Interviewer: What surface does this minibinder cover on its target, a cytochrome P460 domain-containing protein from Pseudomonadota?

Designer: Two binder helices lie across a set of strands and the loops around them, a surface mixing aromatic and aliphatic side chains with charged ones. The structures and outcomes here are all predicted, with no measurements behind them.

Interviewer: The target sequence is: MAIAGCTLQSDSGAGSSAATGQPLPFSGKDSMAYAAKLWRGMQQANLVGSNRIMSTPYTGQHPHGAILDTIDRPFTLDGHTGYLIIKRNYGGEGVSKQAVANDPDKWLAAITVMYRREAGYDPENRNWFWAKYLPDGHLAKNPQGMALAGRVAKGANQGCIACHQSAPGGDYVFNHDRYR

The starting binder is: DDDDDEEEVEDLQSIWNKLMEEYENVDEDDEIEKDLLAEQLEMIFDFIYYLAYKRGLKSFSFFFFFFKKK

In silico complex, binder last:
Amino acid sequence: MAIAGCTLQSDSGAGSSAATGQPLPFSGKDSMAYAAKLWRGMQQANLVGSNRIMSTPYTGQHPHGAILDTIDRPFTLDGHTGYLIIKRNYGGEGVSKQAVANDPDKWLAAITVMYRREAGYDPENRNWFWAKYLPDGHLAKNPQGMALAGRVAKGANQGCIACHQSAPGGDYVFNHDRYR
Amino acid sequence: DDDDDEEEVEDLQSIWNKLMEEYENVDEDDEIEKDLLAEQLEMIFDFIYYLAYKRGLKSFSFFFFFFKKK
């Protein structure tokens, strides 16, 4: 039972904080609910889904040569305006920029999103929320069954930044923009 | 040419640097944490590259280490 939350997709919720009663900053109930709300907001703005606004497809920088399109803009959700970056990932054998332009729904594999949430959400990481969705709006999952949504730099086992506080170097310096 | 567009790139670059340091120090046997960090690093790299390119930011100094390990 102690590692039931680490099982790969075989059991529901075992990787969440449900066993300890603490909400996870990543893959937890709150993060999944927020991701669903964000999806609905993006859908209403025609940023995801079958009637979405398209942008020009381009070749990604990663080894699979994925075809991407990306939209970035301010976005208001529940009265909060934050910056939103939406990347559509297109894949499949034979994918190309022209194939995606001609029939984007055929090639769409995933949608990855970062949204800068309200003050207090995650101040150490500038309040960025991220999520990876399947084309139908459900969250993608990693091999361990964790839904891919939440605060940046949060592990499945505790979702805190304490582990890197002992790291040499200046991540605290880079986390503070005093010279900007 | 300079405007406020650098804020998001700087935010993401700072996060990427932190995640990269965590990834380099993660316990090799902690596959859950390692996989999560790798997923976040790949996603943030794409966003940084896209924003820097789209916004014409000439001081982009991002280095990629993900693919040199075998």

Binder D11, in helix 1, forms salt bridges with target R116 and R126 and hydrogen-bonds to W128. How does D11Q affect the favourability of binding?

Designer: It is predicted to go down, and the binder has no reliable placement. Glutamine can still hydrogen-bond, but the arginines probably need a negative partner.

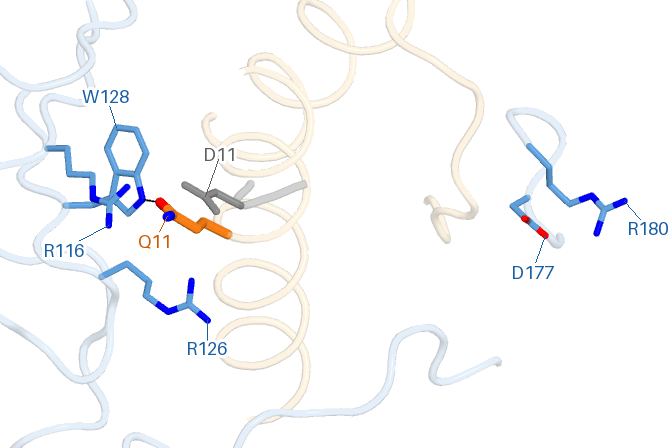
D11Q near target R116, R126 and W128, with the old side chain gray, the new one orange and target residues blue. In every panel, a dashed line is a polar contact in that particular model; some don't hold up in repeat predictions, and the text doesn't count them.

Interviewer: Next door, binder L12 rests against target M114 and W128. Is L12N worth pursuing?

Designer: No, it is predicted to bind far worse, with no trustworthy pose. Asparagine is about leucine's size, but its polar amide is presumably a poor match for that greasy patch.

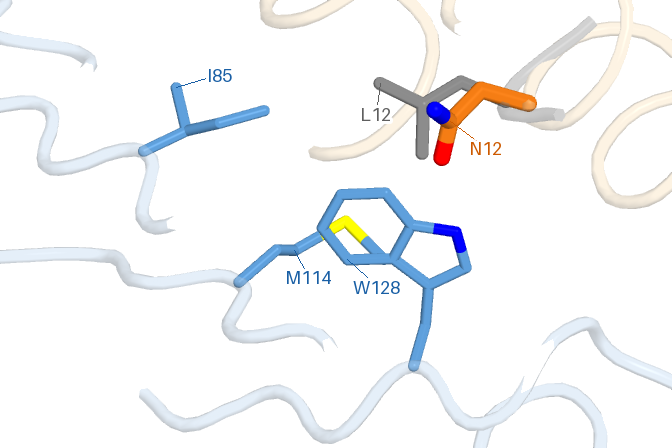
L12N beside target I85, M114 and W128.

Interviewer: In helix 2, binder F45 lies against target Q61 and H62. Briefly, what is the expected effect of F45Y?

Designer: It is expected to enhance binding, so this candidate becomes the working design. The binder shifts, and Y45 touches target Q61 and F174, while binder L19 leaves target V152. Tyrosine keeps the ring and adds a hydroxyl that may suit this partly polar loop, though no new hydrogen bond from it appears.

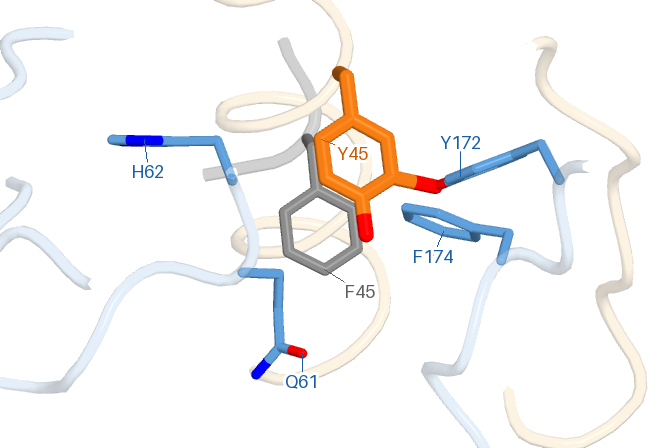
F45Y among target Q61, H62, Y172 and F174.

Interviewer: In that working design, helix 1's E22 leans on target K154. Should I prioritize E22D?

Designer: No, predicted binding falls. D22 only grazes K154, and the binder moves, gaining contacts with target W130 and G155 but giving up others with V152, Q144 and M114. The charge is unchanged, so aspartate's shorter reach is the likely problem.

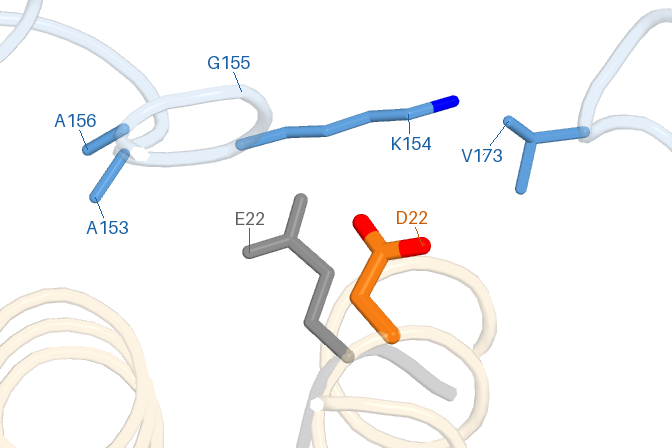
E22D near target A153, K154 and G155.

Interviewer: Binder Y53, in helix 2, contacts target Y179. Is Y53R enhancing, neutral or detrimental?

Designer: Detrimental, according to the prediction. R53 finds no lasting partner, and in the altered pose binder Y45 and F64 both lose target F174. The aromatic pairing may help hold this side of the binder in place.

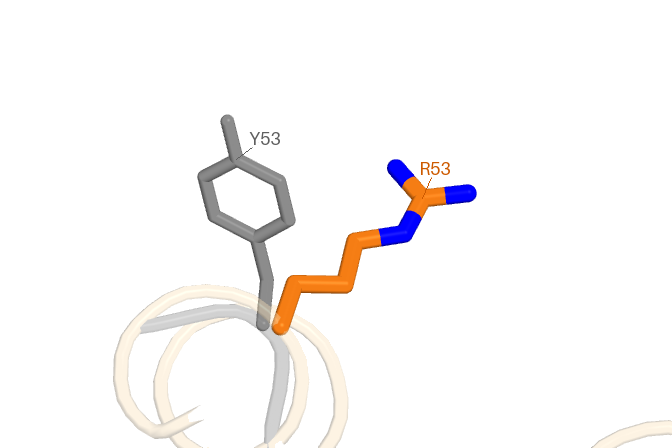
Y53R, with no target residue close enough to draw.

Interviewer: Earlier in that helix, binder L36 sits on target F26 and W130. What does L36K do to the favourability of binding?

Designer: It drops sharply in the prediction. K36 merely brushes target P25 as the binder repositions; binder Y49 picks up target R178, and binder F64 loses target F174. Those aromatic rings seem to want a compact hydrocarbon, whereas lysine's charged tip favors water.

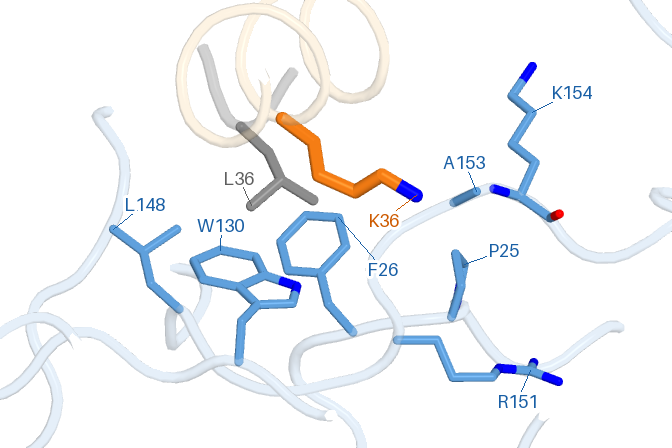
L36K near target P25, F26 and W130.

Interviewer: F66, in the binder's tail loop, has no consistent contact with the target. Is F66W worth pursuing?

Designer: No, it is modelled to bind worse. W66 has no consistent contact either, but the pose changes and binder F64 comes off target F174. Nothing at position 66 itself explains the decline.

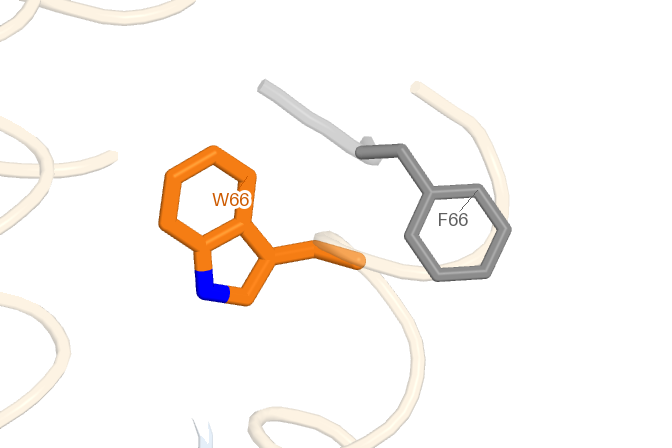
F66W, with no target residue within drawing range.

Interviewer: Helix 2's E42 packs against target H62. In short, what should I expect from E42T?

Designer: Essentially no effect on predicted binding, so the working design keeps E42. T42 still touches H62, and binder F67 reaches target F174 as the pose adjusts. That suggests the contact needs neither glutamate's charge nor its length.

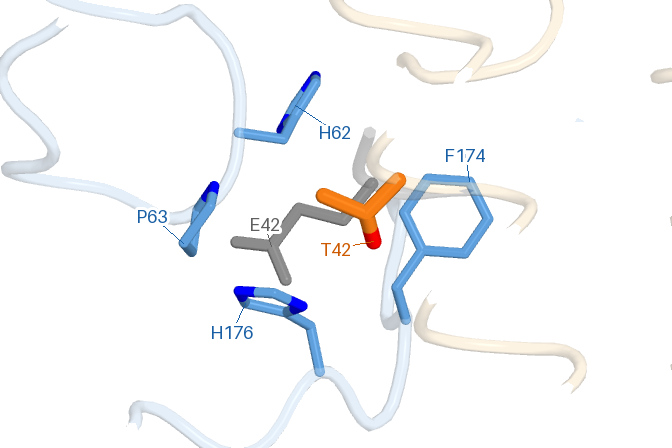
E42T beside target H62, P63 and F174.

Interviewer: Binder I15, in helix 1, nestles against target N125, W128 and V152. Should I prioritize I15T?

Designer: No, predicted binding falls steeply. T15 only skims its neighbours. The shifted binder makes some new contacts, but its E7 loses the salt bridge to target R116, its E8 comes off target W128, and its D11 loses the hydrogen bond to that tryptophan. Threonine is branched like isoleucine but smaller and polar, which probably loosens this whole stretch of helix.

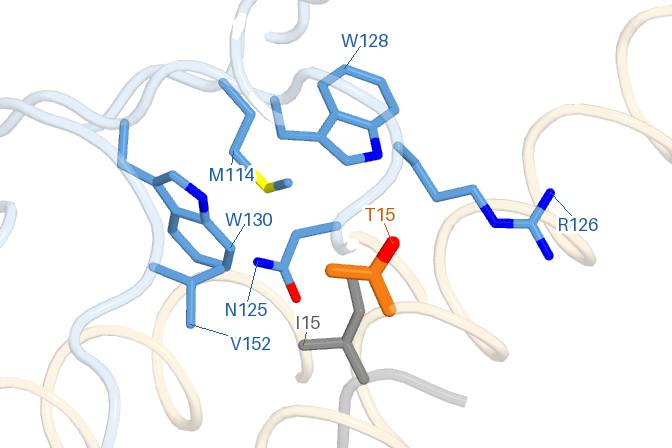
I15T among target N125, R126, W128, W130 and V152.

Interviewer: Late in helix 2, binder L51 touches target D72 and I85. How would you classify L51G?

Designer: Strongly detrimental, as computed. G51 keeps no stable contact. The binder resettles, and despite gains elsewhere its F47 loses target K87 and T112, and its I15 loses target V152. Glycine removes the packing side chain and tends to destabilize helices, so both effects could contribute.

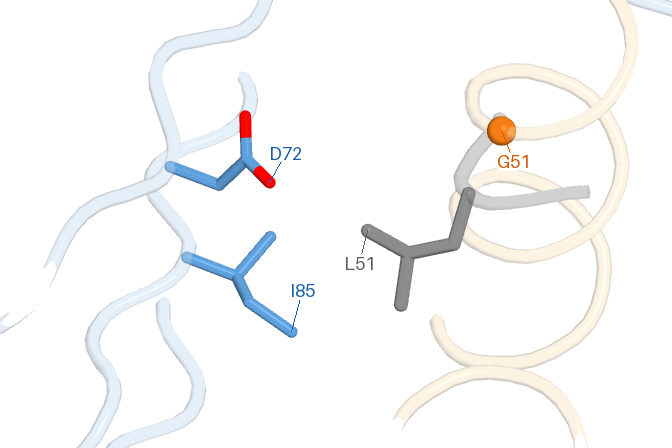
L51G beside target D72 and I85.

Interviewer: Back to binder F66, which has no regular target partner. How does F66Y affect the favourability of binding?

Designer: It is predicted to go down a long way. Y66 does reach target H164, and binder L19 and Q40 gain contacts in the new pose, but binder Y45 loses target F174. Both replacements at 66 cost a contact with F174, which may matter, though the contacts don't account for so large a drop.

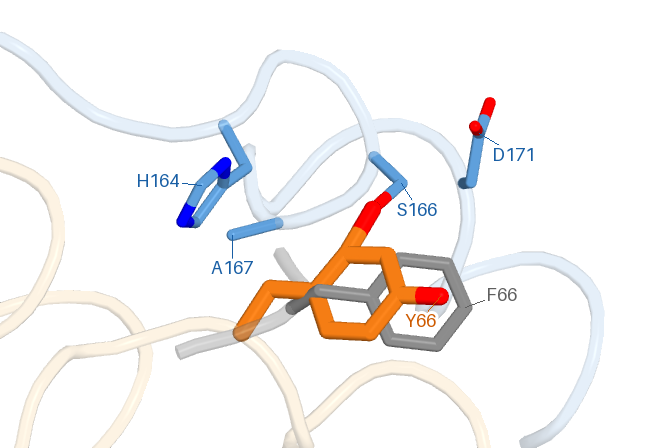
F66Y near target H164, S166, A167 and D171.

Interviewer: Helix 2's R55 forms a salt bridge with target D72 and a hydrogen bond with Y83. Is R55F worth pursuing?

Designer: No, predicted binding is much worse, and the model cannot place the binder with confidence. Phenylalanine offers neither a positive charge nor a hydrogen-bond donor, which this acidic spot appears to need.

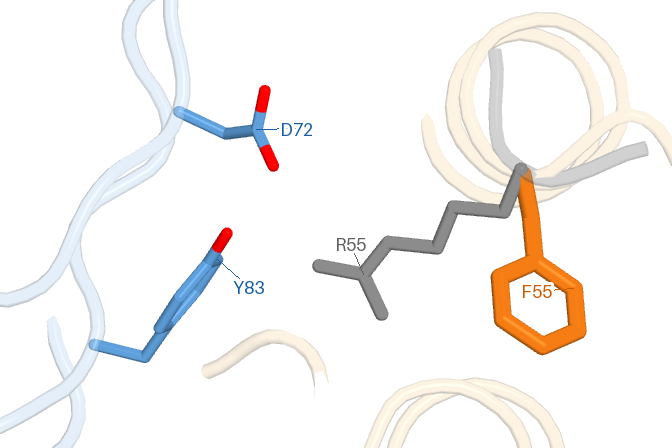
R55F beside target D72 and Y83.

Interviewer: Midway along that helix, binder M43 lies on target T112, M114 and W130. What is the short answer on M43K?

Designer: It is expected to diminish binding greatly, leaving no dependable pose. Lysine is long and flexible like methionine, but it would likely bury a charge on a largely nonpolar surface, close to the target's positive K87.

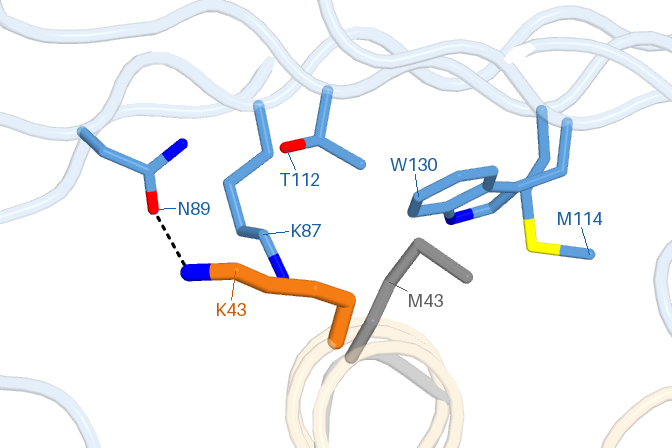
M43K among target K87, T112, M114 and W130.

Interviewer: Return to binder D11, with its links to target R116, R126 and W128. Should I prioritize D11Y?

Designer: No, predicted binding falls heavily, and the placement is uncertain. Tyrosine and glutamine both remove the negative charge, which points to the salt bridges as important. The ring's bulk may add to the penalty.

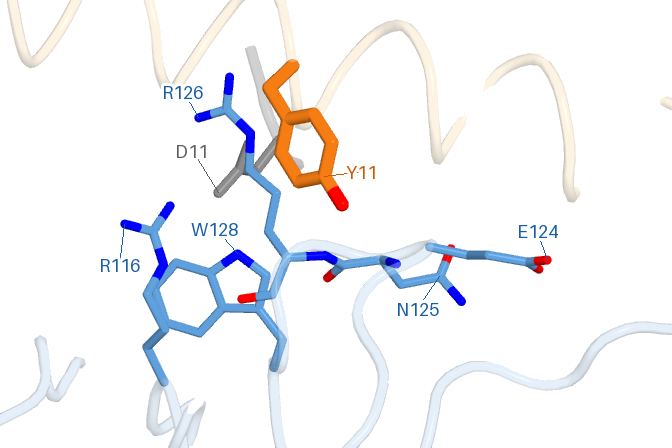
D11Y near target R116, R126 and W128.

Interviewer: Helix 2's F47 covers target I85, K87, T112 and M114. Is F47D enhancing, neutral or detrimental?

Designer: Enhancing, in the prediction, and it joins F45Y in the working design. D47 forms a salt bridge with target K87 as the pose shifts. Binder D46 gives up its own bridge to that lysine, instead hydrogen-bonding to the backbone of target Q61 and touching L68. The backbone of binder M43 also bonds to K87, while binder F64 leaves target F174. This polar network plausibly outweighs the lost ring.

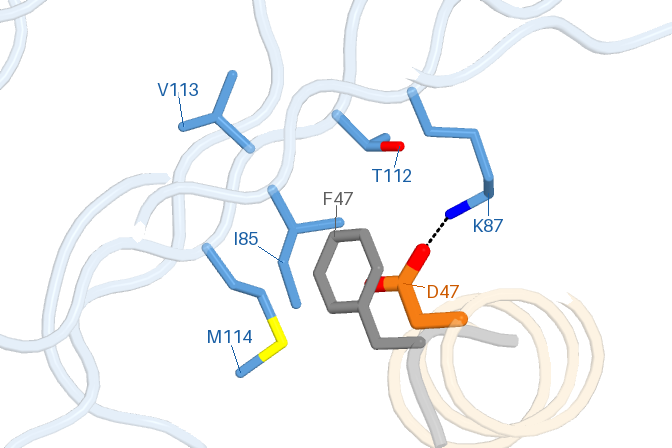
F47D among target I85, K87, T112 and M114.

Interviewer: Near the start of helix 2, binder E33 has no persistent target contact. How does E33M affect the favourability of binding?

Designer: It is predicted to go up, and the mutation is kept. M33 packs against target L24. With the binder repositioned, its D30 hydrogen-bonds to target S17 and touches A19, and its I32 meets target F26, although its E22 leaves target K154. A flexible nonpolar side chain seems to draw this target loop into the interface.

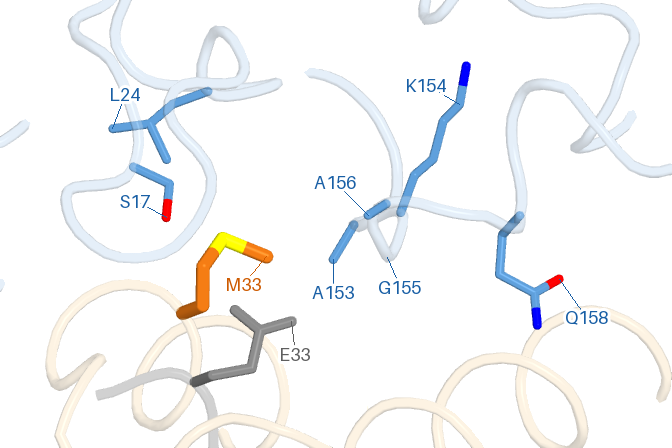
E33M near target S17, L24, A153 and K154.

Interviewer: Which design comes out best overall?

Designer: The one carrying E33M/F45Y/F47D. It is predicted to bind far better than the starting binder, with a confidently modelled interface.

Its sequence is: DDDDDEEEVEDLQSIWNKLMEEYENVDEDDEIMKDLLAEQLEMIYDDIYYLAYKRGLKSFSFFFFFFKKK

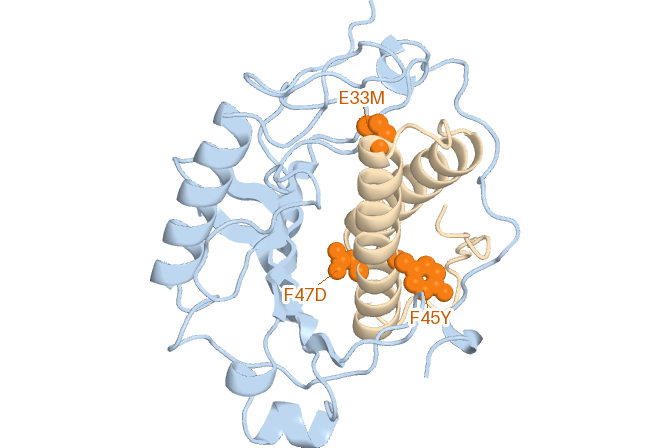
The final complex, with the target pale blue, the binder pale orange and the side chains that differ from the start as orange spheres.

Interviewer: So what does this target want from a binder?

Designer: The predictions favor a nonpolar centre with matched charges around it. Binder L12, I15, L36 and M43 cover the target patch formed by F26, M114, W128, W130 and V152, and should stay hydrophobic. Methionine at binder position 33 extends that cover to target L24, and binder L51 is worth keeping.

For charge, they favor aspartate at binder position 11, facing target R116 and R126, another at 47, facing target K87, and arginine at 55, facing target D72. Tyrosine is preferred at binder position 45, beside target Q61 and H62, and glutamate over aspartate at 22, while 42 tolerates threonine.

They argue against polar or charged side chains in the nonpolar centre, glycine at binder position 51, and neutral replacements at 11 or 55. Binder Y53 and F66 also fare better than the alternatives tried, so a residue with little target contact is not necessarily free to change.